# Substitutions in a minibinder against probable prefoldin subunit 6

The target was probable prefoldin subunit 6 from Pterygota.

Target sequence: MTNMTEEIQKNLKTELDKYKQVQKDFHKALSQRQQLDGQLNENIAVKKELDLLKSEDDVFKLIGPVLIKQDVEEAKQNVAKRMEYISSELKRVEELITTLDKKQDTHRETLEKYQQMFQQAQIKASFSQPKA

Starting minibinder: MLLIDYLRIVYSRLKATKDPEERTRIARELILIILLLSPDGAPETEKDIRTYYRLHALFPKMLRSAAQSPDGKTVSEAFIEELLSVIEEALS

A model of the two together, with the target as the first chain:
């Protein structure tokens, strides 16, 4: 009875630690998504600004303190490549969030089971005491 | 051309006109340069880094200012005053 109660307590602590770690990873993934969403939205806005330019308009890039003339179409291509990369990372992070959400559910269910087992083991231990 | 020399040109142009469409075009031109900064173009001095950061932070404000205008395209006088303030600090 005491060994079974101690074993359940050990399992509860281990599972709680796993649950807390998954929660931490989930919140980190949400923060990553928010950052990537912001980066994507900024690049979408940059692309819209570039699309307003005519092919003969001047665009500059900044290298250190120096402005260098850049081809408008090259600037558009570079922004498009950045947007593609960010979108790919968003897809990866969304899949990670989904996986971590499912892991949270699994750990929560396991914790509930161990909590029930601990309660039942304590009830059984009280019945094993000599009756008056 | 150096960024600081370009900022002097932008400052002069903004002071020379009160036409909201012209001021919007001037502001958009400058902010686009800042947004296109590549990693190999990183600012080197603390002053240049601060100037870059402050100008970059103006982009969402520029978009909001334009969106709130009657035609959805021109920036407010308040935004231009903020832009001028950032440029003045960079030139000082």
């Amino acid at each position: 009875m005491t060994n079974m109660t101690e074993e359940i307590q050990k399992n509860l602590k281990t599972e709680l630690d796993k649950y807390k770690q998954v929660q931490k990873d989930f919140h980190k993934a949400l923060s990553q998504r928010q950052q990537l969403d912001g980066q994507l939205n900024e690049n979408i806005a940059v692309k819209k600004e570039l699309d307003l330019l005519k092919s003969e308009d001047d665009v500059f890039k900044l290298i250190g303190p120096v402005l260098i003339k850049q081809d408008v179409e090259e600037a558009k291509q570079n922004v498009a490549k950045r947007m593609e990369y960010i979108s790919s990372e968003l897809k990866r992070v969304e899949e990670l969030i989904t996986t971590l959400d499912k892991k949270q559910d699994t750990h929560r269910e396991t914790l509930e089971k161990y909590q029930q087992m601990f309660q039942q083991a304590q009830i059984k231990a009280s019945f094993s005491q000599p009756k008056a | 051309m150096l960024l600081i020399d370009y900022l002097r040109i932008v400052y002069s142009r903004l002071k020379a006109t009160k036409d909201p469409e012209e001021r919007t075009r001037i502001a958009r031109e400058l902010i686009l340069i800042i947004l296109l900064l590549s990693p190999d173009g990183a600012p080197e001095t603390e002053k240049d880094i601060r100037t870059y950061y402050r100008l970059h932070a103006l982009f969402p404000k520029m978009l909001r200012s334009a969106a709130q205008s009657p035609d959805g395209k021109t920036v407010s006088e308040a935004f231009i005053e903020e832009l001028l303030s950032v440029i003045e600090e960079a030139l000082s």

All structures and binding effects here were computed rather than measured, and may be mistaken.

## L37K

Substituting lysine for the binder's loop residue L37 greatly increased predicted affinity. The starting design had no reliable placement on the target, whereas K37 lay against target L62 and hydrogen-bonded to the backbone of target G64. Lysine probably suited this spot because its hydrocarbon stem can pack while its amine donates a bond that leucine cannot. This variant became the template.

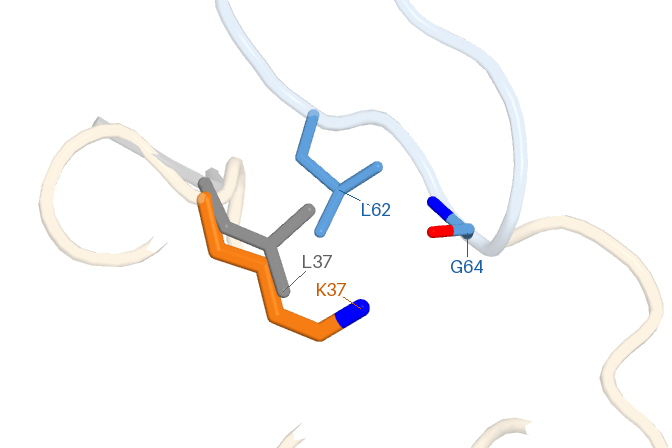
L37K beside target L62 and G64, with the old side chain gray, the new one orange and target residues blue. In every panel, a dashed line is a polar contact in that particular model; the text counts only contacts that most of the models share.

## H56F+F59Y

H56F+F59Y, in the binder's third helix, ranked far worse than the template. H56 had hydrogen-bonded to target E42, and F59 had rested on target E42 and A45; the variant could not be placed reliably. Phenylalanine cannot make histidine's bond, although tyrosine's added hydroxyl may also have mattered.

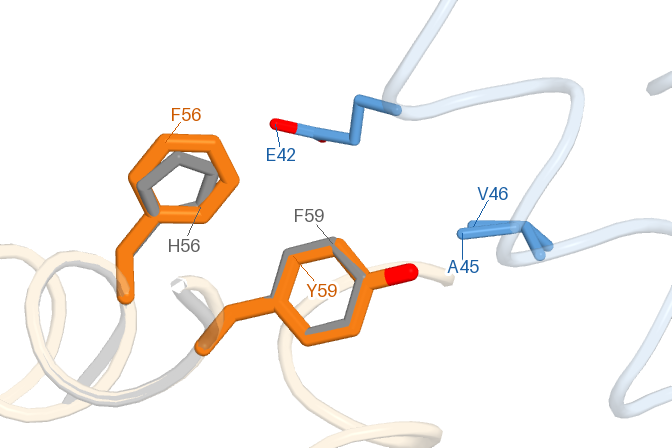
H56F+F59Y laid onto the template's pose, with target E42, A45 and V46.

## L36H+F59M

Predicted affinity fell sharply with L36H+F59M. The template's L36, in the second helix, had contacted target K61, while F59 had covered target E42 and A45. No convincing complex remained, and either the more polar histidine or the loss of the phenyl ring could have been responsible.

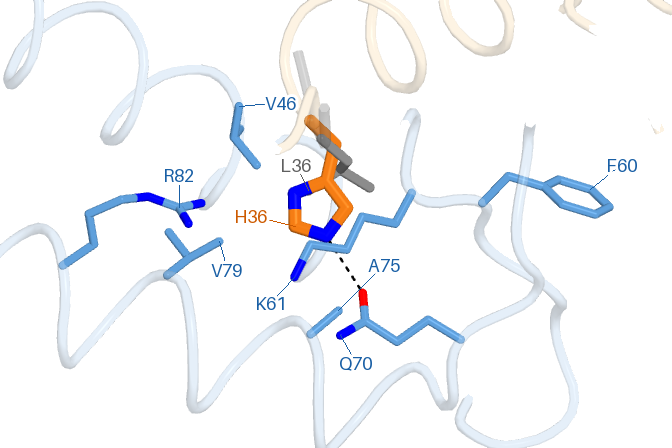
L36H among target residues including V46, F60 and K61.

## L3K+A42T

The L3K+A42T variant was far inferior by the score, and its position on the target was uncertain. In the binder's first helix, L3 had nestled against target L62 and L67 and shared a backbone hydrogen bond with target P65. Binder A42 had only grazed the target, making a charge in leucine's nonpolar site the likelier cause.

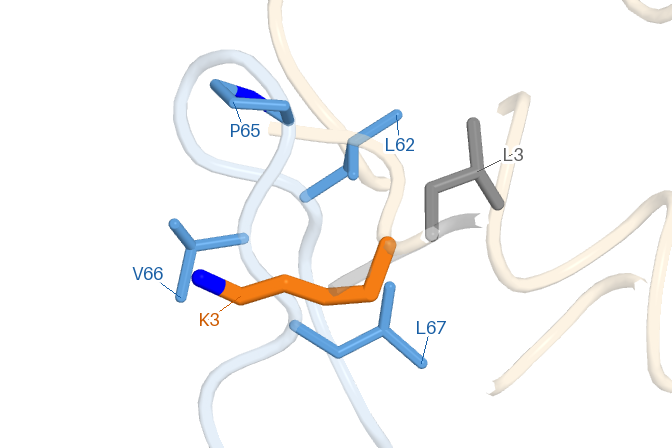
L3K overlaid on the template's pose, near target L62, P65 and L67.

## L2I+K37V

L2I+K37V ranked worse. Binder position 2 made only marginal contact with either side chain. V37 still met target L62 but lacked lysine's hydrogen bond to target G64, a plausible source of the decline. Elsewhere, binder L3 and E44 lost their packing on target L67 and G64, respectively, while binder L32 and F59 reached target L53 and E49.

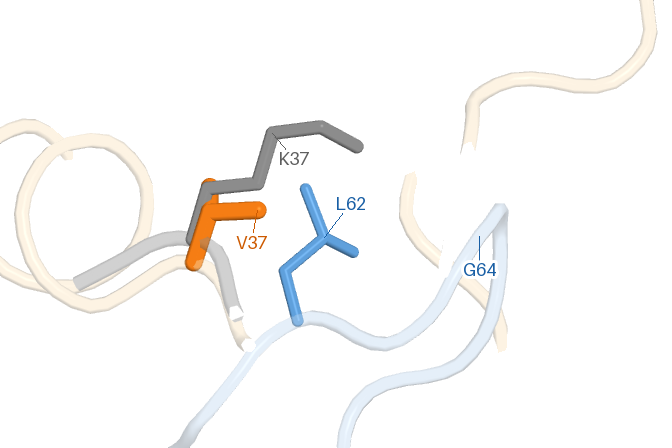
K37V next to target L62 and G64.

## R28T+D48N

Together, R28T+D48N were expected to reduce affinity greatly. R28, in the binder's second helix, had formed a salt bridge with target E49, whereas binder D48 had scarcely reached target P65. The variant had no dependable binding arrangement, perhaps because short, neutral threonine could not preserve the charge pair, though R28T was not tested alone.

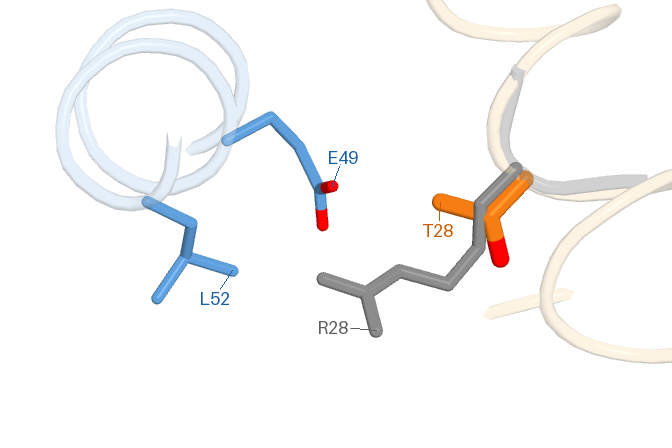
R28T superimposed on the template's pose, with target E49 and L52.

## Y6M+K37V

Y6M+K37V ranked far worse and yielded no trustworthy placement. Binder Y6 had leaned on target L67, and binder K37 had engaged target L62 and G64. The decline exceeded that of L2I+K37V, suggesting that losing the aromatic ring added to any cost of losing lysine.

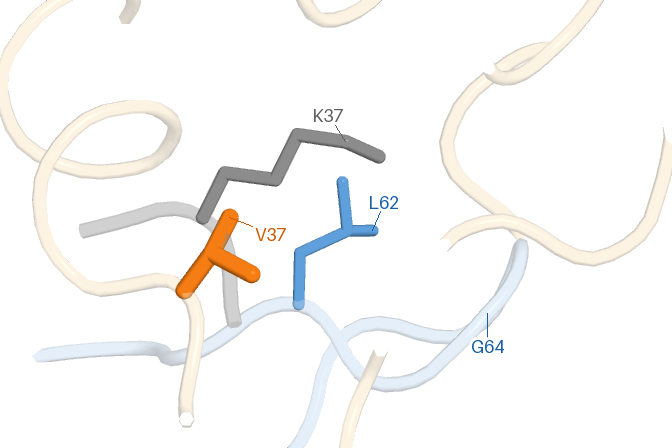
K37V shown with target L62 and G64.

## D40Y+F59L

A large decrease in predicted affinity followed D40Y+F59L. Binder D40 had skimmed target I63 and G64, and tyrosine merely brushed I63. At binder position 59, packing against target E42 and A45 dwindled to a faint touch on E42, so leucine may have been too small. Every variant replacing F59 fared poorly, but each carried a second substitution.

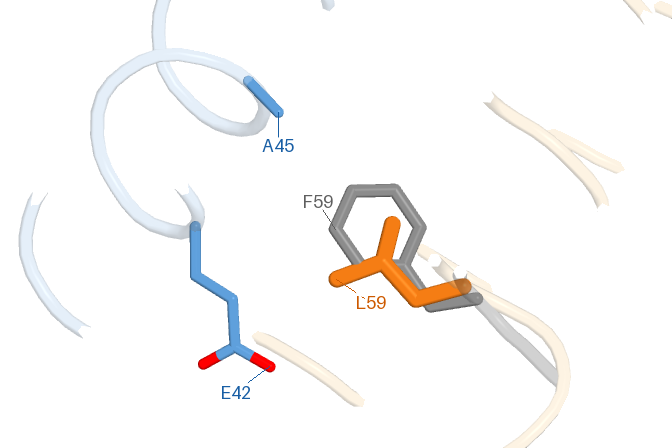
F59L opposite target E42 and A45.

## L32I

L32I, in the binder's second helix, was inferior by the score. Leucine had contacted target L50, and isoleucine added target E49 and L53, while binder M1 gained target F60. However, binder L3 lost its packing on target L67, as did binder L36 on target K61. Branching nearer the backbone may have shifted the fit, trading local gains for losses elsewhere.

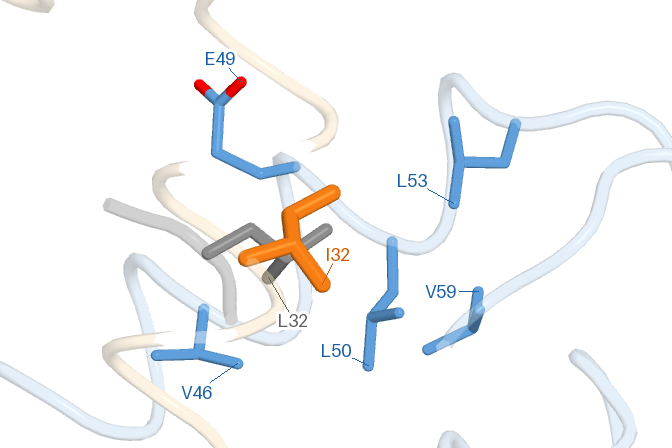
L32I with target residues including E49, L50 and L53.

## M1G

With M1G at the binder's amino terminus, predicted affinity dropped steeply. M1 had shared a backbone hydrogen bond with target L67, and the variant lacked a well-defined docking position. Glycine can make the same bond, so that contact did not explain the result; greater flexibility was one possibility.

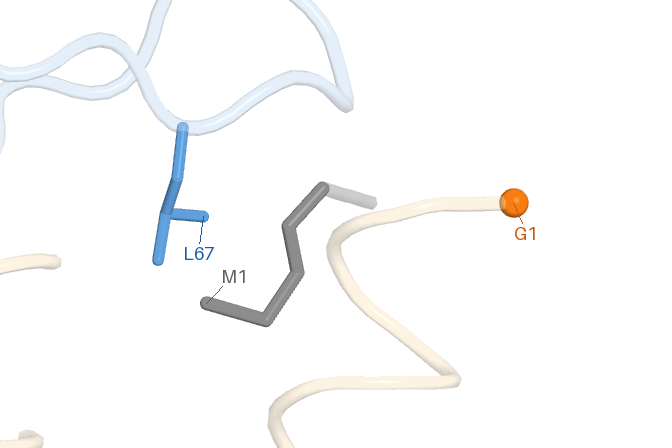
M1G laid onto the template's pose beside target L67.

## L3E

L3E ranked far worse and left the binding geometry unresolved. The binder's leucine had fitted against target L62 and L67, with its backbone bonded to target P65. Because variants with either charge at position 3 fared badly, the site appeared to need a nonpolar side chain.

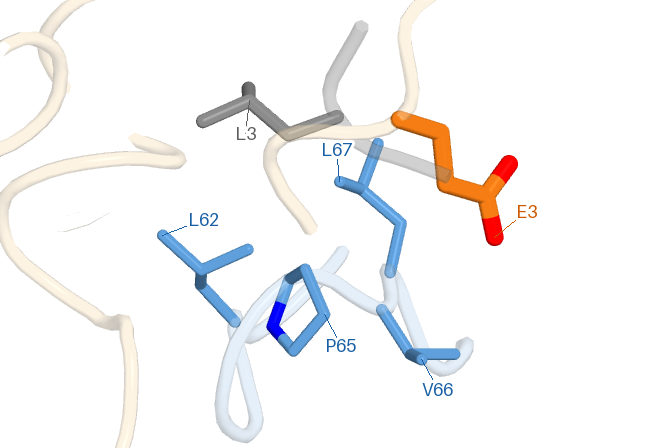
L3E overlaid on the template's pose, with target L62, P65 and L67.

## I33M

The second-helix substitution I33M was expected to reduce affinity substantially. Both side chains lay against target F60 and L67, but packing disappeared between binder L3 and target L67, and between binder L36 and target K61. The longer, more flexible methionine may have unsettled its neighbours.

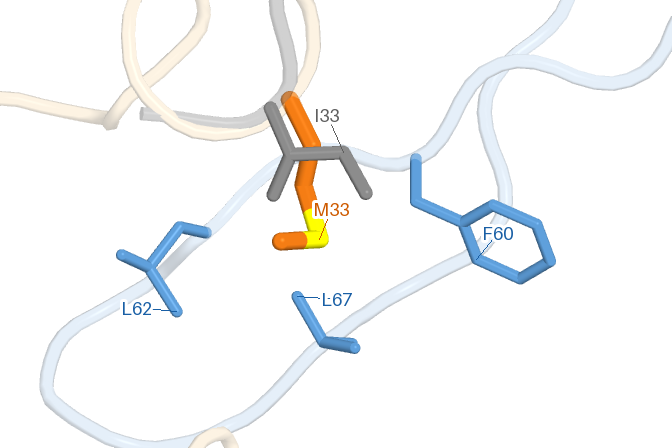
I33M against target F60, L62 and L67.

## L36I

L36I proved far inferior by the score. Isoleucine kept the contact with target K61 and added a backbone hydrogen bond to target L62, which binder Y52 also reached. These gains left the large decline poorly explained, although binder L3 again lost its hold on target L67.

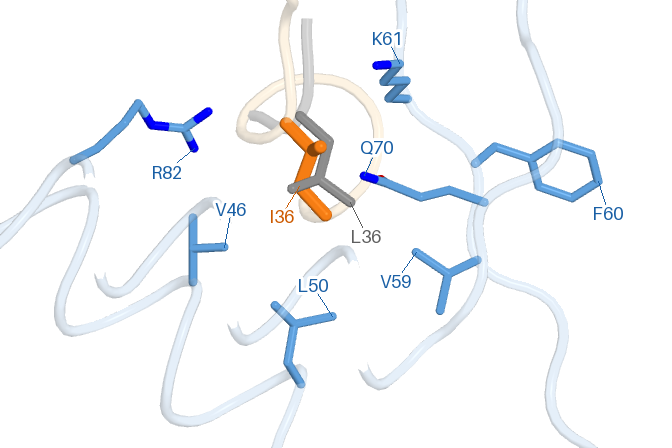
L36I surrounded by target residues including V46, L50 and K61.

## E44R

Predicted affinity decreased with E44R, a charge reversal in the binder's loop. Glutamate had rested against target G64, whereas arginine found no lasting partner, suggesting a poorer fit at this turn. Binder L35 gained a backbone hydrogen bond to target R82, but binder L3 no longer packed against target L67.

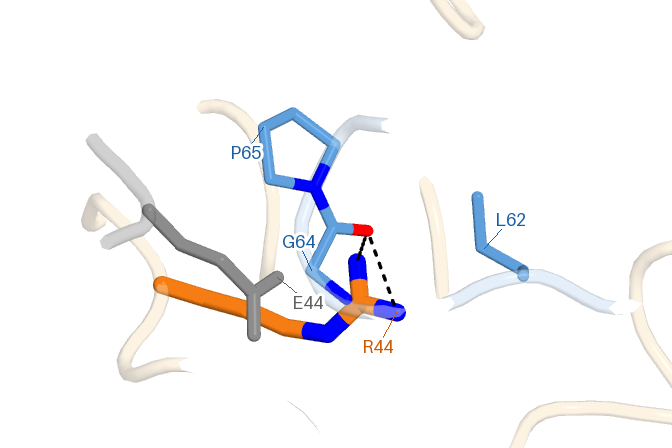
E44R near target L62, G64 and P65.

## A42P

A42P left the ranking essentially unchanged. Alanine, in the binder's loop, had lightly touched target I63, G64 and P65, and proline sat more closely against I63 and P65. The extra contact brought no evident benefit, and the template still carried only L37K.

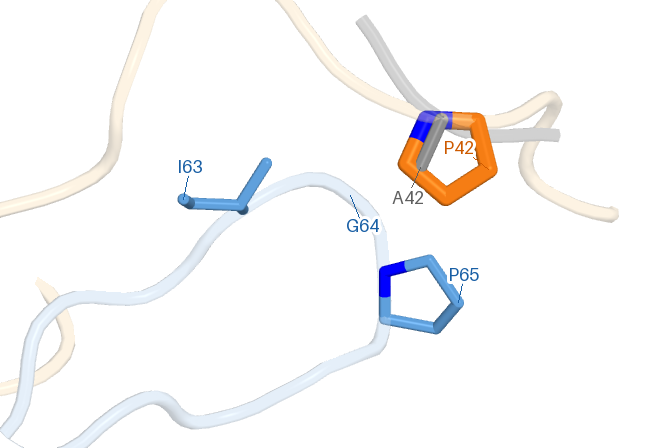
A42P alongside target I63, G64 and P65.

## S38E+D40G

The loop substitutions S38E+D40G were expected to enhance affinity. Binder position 38 kept its backbone hydrogen bond with target L62 and exchanged contact with target I63 for packing and a salt bridge with target K61. Binder G40 formed a backbone hydrogen bond with target G64, which aspartate had only grazed. In addition, the backbone of binder L35 bonded to target R82, and binder A42 settled against target P65.

Charge pairing and glycine's conformational freedom may both have helped, but their contributions were not separated. Both substitutions entered the template.

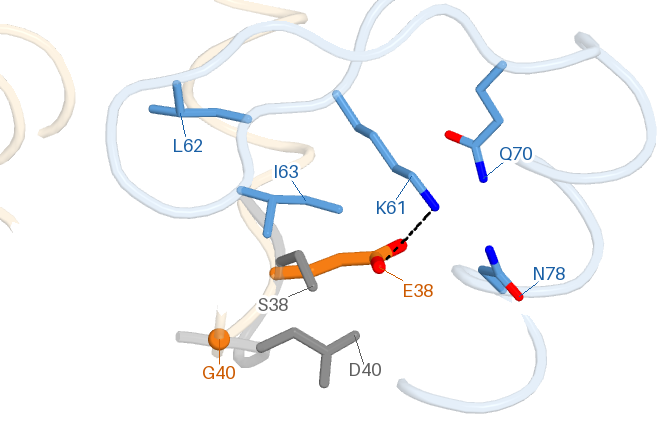
S38E+D40G with target K61, L62, I63, Q70 and N78.

## A42Q

A42Q ranked about level with the new template. Glutamine retained alanine's contact with target P65 and extended to target V66. As with proline, touching more of the target from this position made little difference, so alanine stayed.

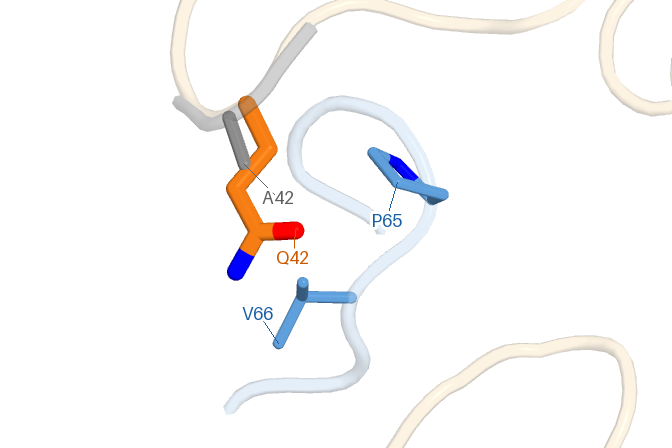
A42Q beside target P65 and V66.

## L35M

L35M, in the binder's second helix, was superior by the score and was carried forward. Methionine preserved leucine's packing against target E42 and V46 and its backbone hydrogen bond to target R82. The gain in contact came at binder F59, which now also met target V46 and E49. An unbranched side chain may have let that ring settle more fully onto the target helix.

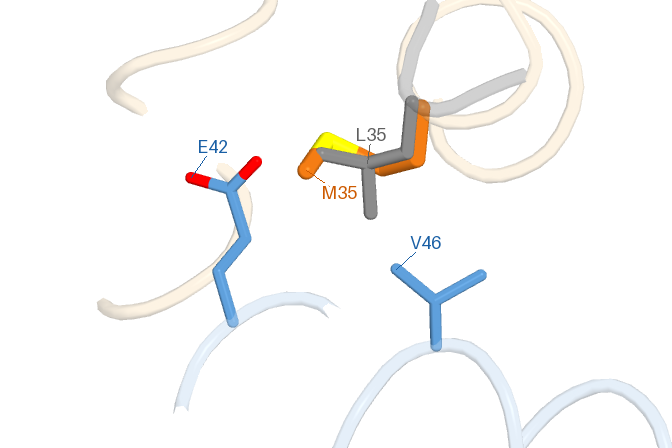
L35M facing target E42 and V46.

## A42W

Predicted affinity hardly moved with A42W. Tryptophan lay against target L62 and G64 instead of P65. Binder R25 gained a salt bridge with target D57, and binder E29 met target F60, but packing was lost from binder L32 to target L50 and from binder L36 and E38 to target K61. Gains and losses may have cancelled, and the substitution was not kept.

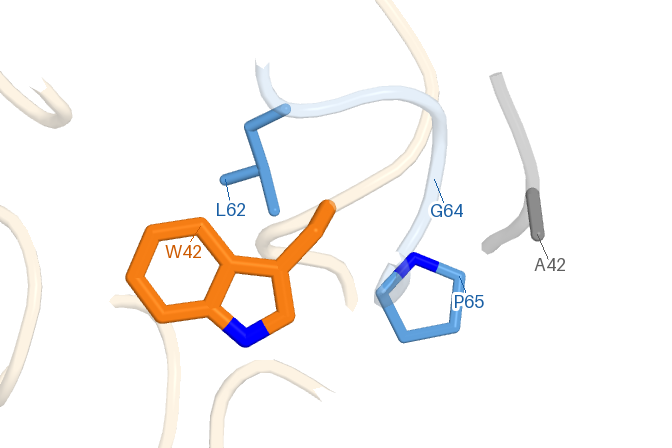
A42W near target L62, G64 and P65, with the old binder laid onto the new pose.

## L35M+L37K+S38E+D40G

The best design overall carried L35M+L37K+S38E+D40G. It ranked far better than the start and had a confidently predicted interface.

Final sequence: MLLIDYLRIVYSRLKATKDPEERTRIARELILIIMLKEPGGAPETEKDIRTYYRLHALFPKMLRSAAQSPDGKTVSEAFIEELLSVIEEALS

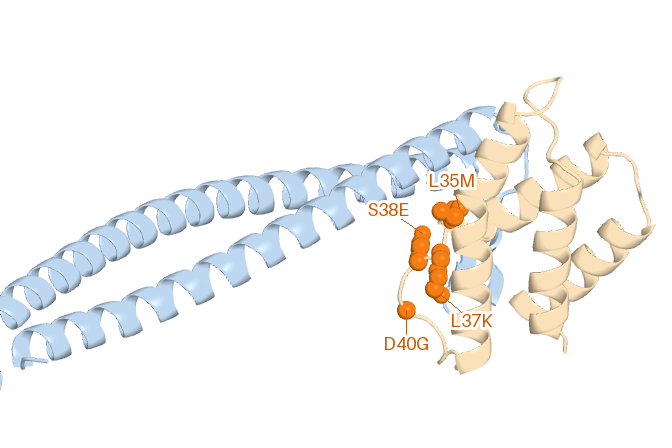
The whole final complex, with the target pale blue, the binder pale orange and side chains differing from the start as orange spheres.

## What the predictions favored

The predictions favored a binder that followed the target's strands and turn from F60 to L67 with backbone hydrogen bonds. Binder M1, L3, E38 and G40 paired in this way with target L67, P65, L62 and G64, respectively. Hydrophobic side chains accompanied those bonds, with binder L3, Y6 and I33 gathered around target L67.

In the binder's loop, lysine was preferred at 37, as was the combination of glutamate at 38, opposite target K61, and glycine at 40. In the final complex K37 still lay against target L62, although its hydrogen bond now ran from its backbone to target R82. Binder position 42 tolerated very different side chains without benefit.

Against the target's helix from E42 to L50, the favored binder offered flexible methionine at 35, leucine at 32 and phenylalanine at 59. Beside these, binder R28 and H56 supplied a positive charge for target E49 and a hydrogen bond for target E42. The rankings supported R28, H56 and F59 only through paired substitutions.

The predictions disfavored charge at binder position 3, glycine at 1, isoleucine at 32 or 36, methionine at 33 and arginine at 44. Even conservative exchanges could be costly, and variants that lost the packing of binder L3 on target L67 ranked worse whatever contacts they gained.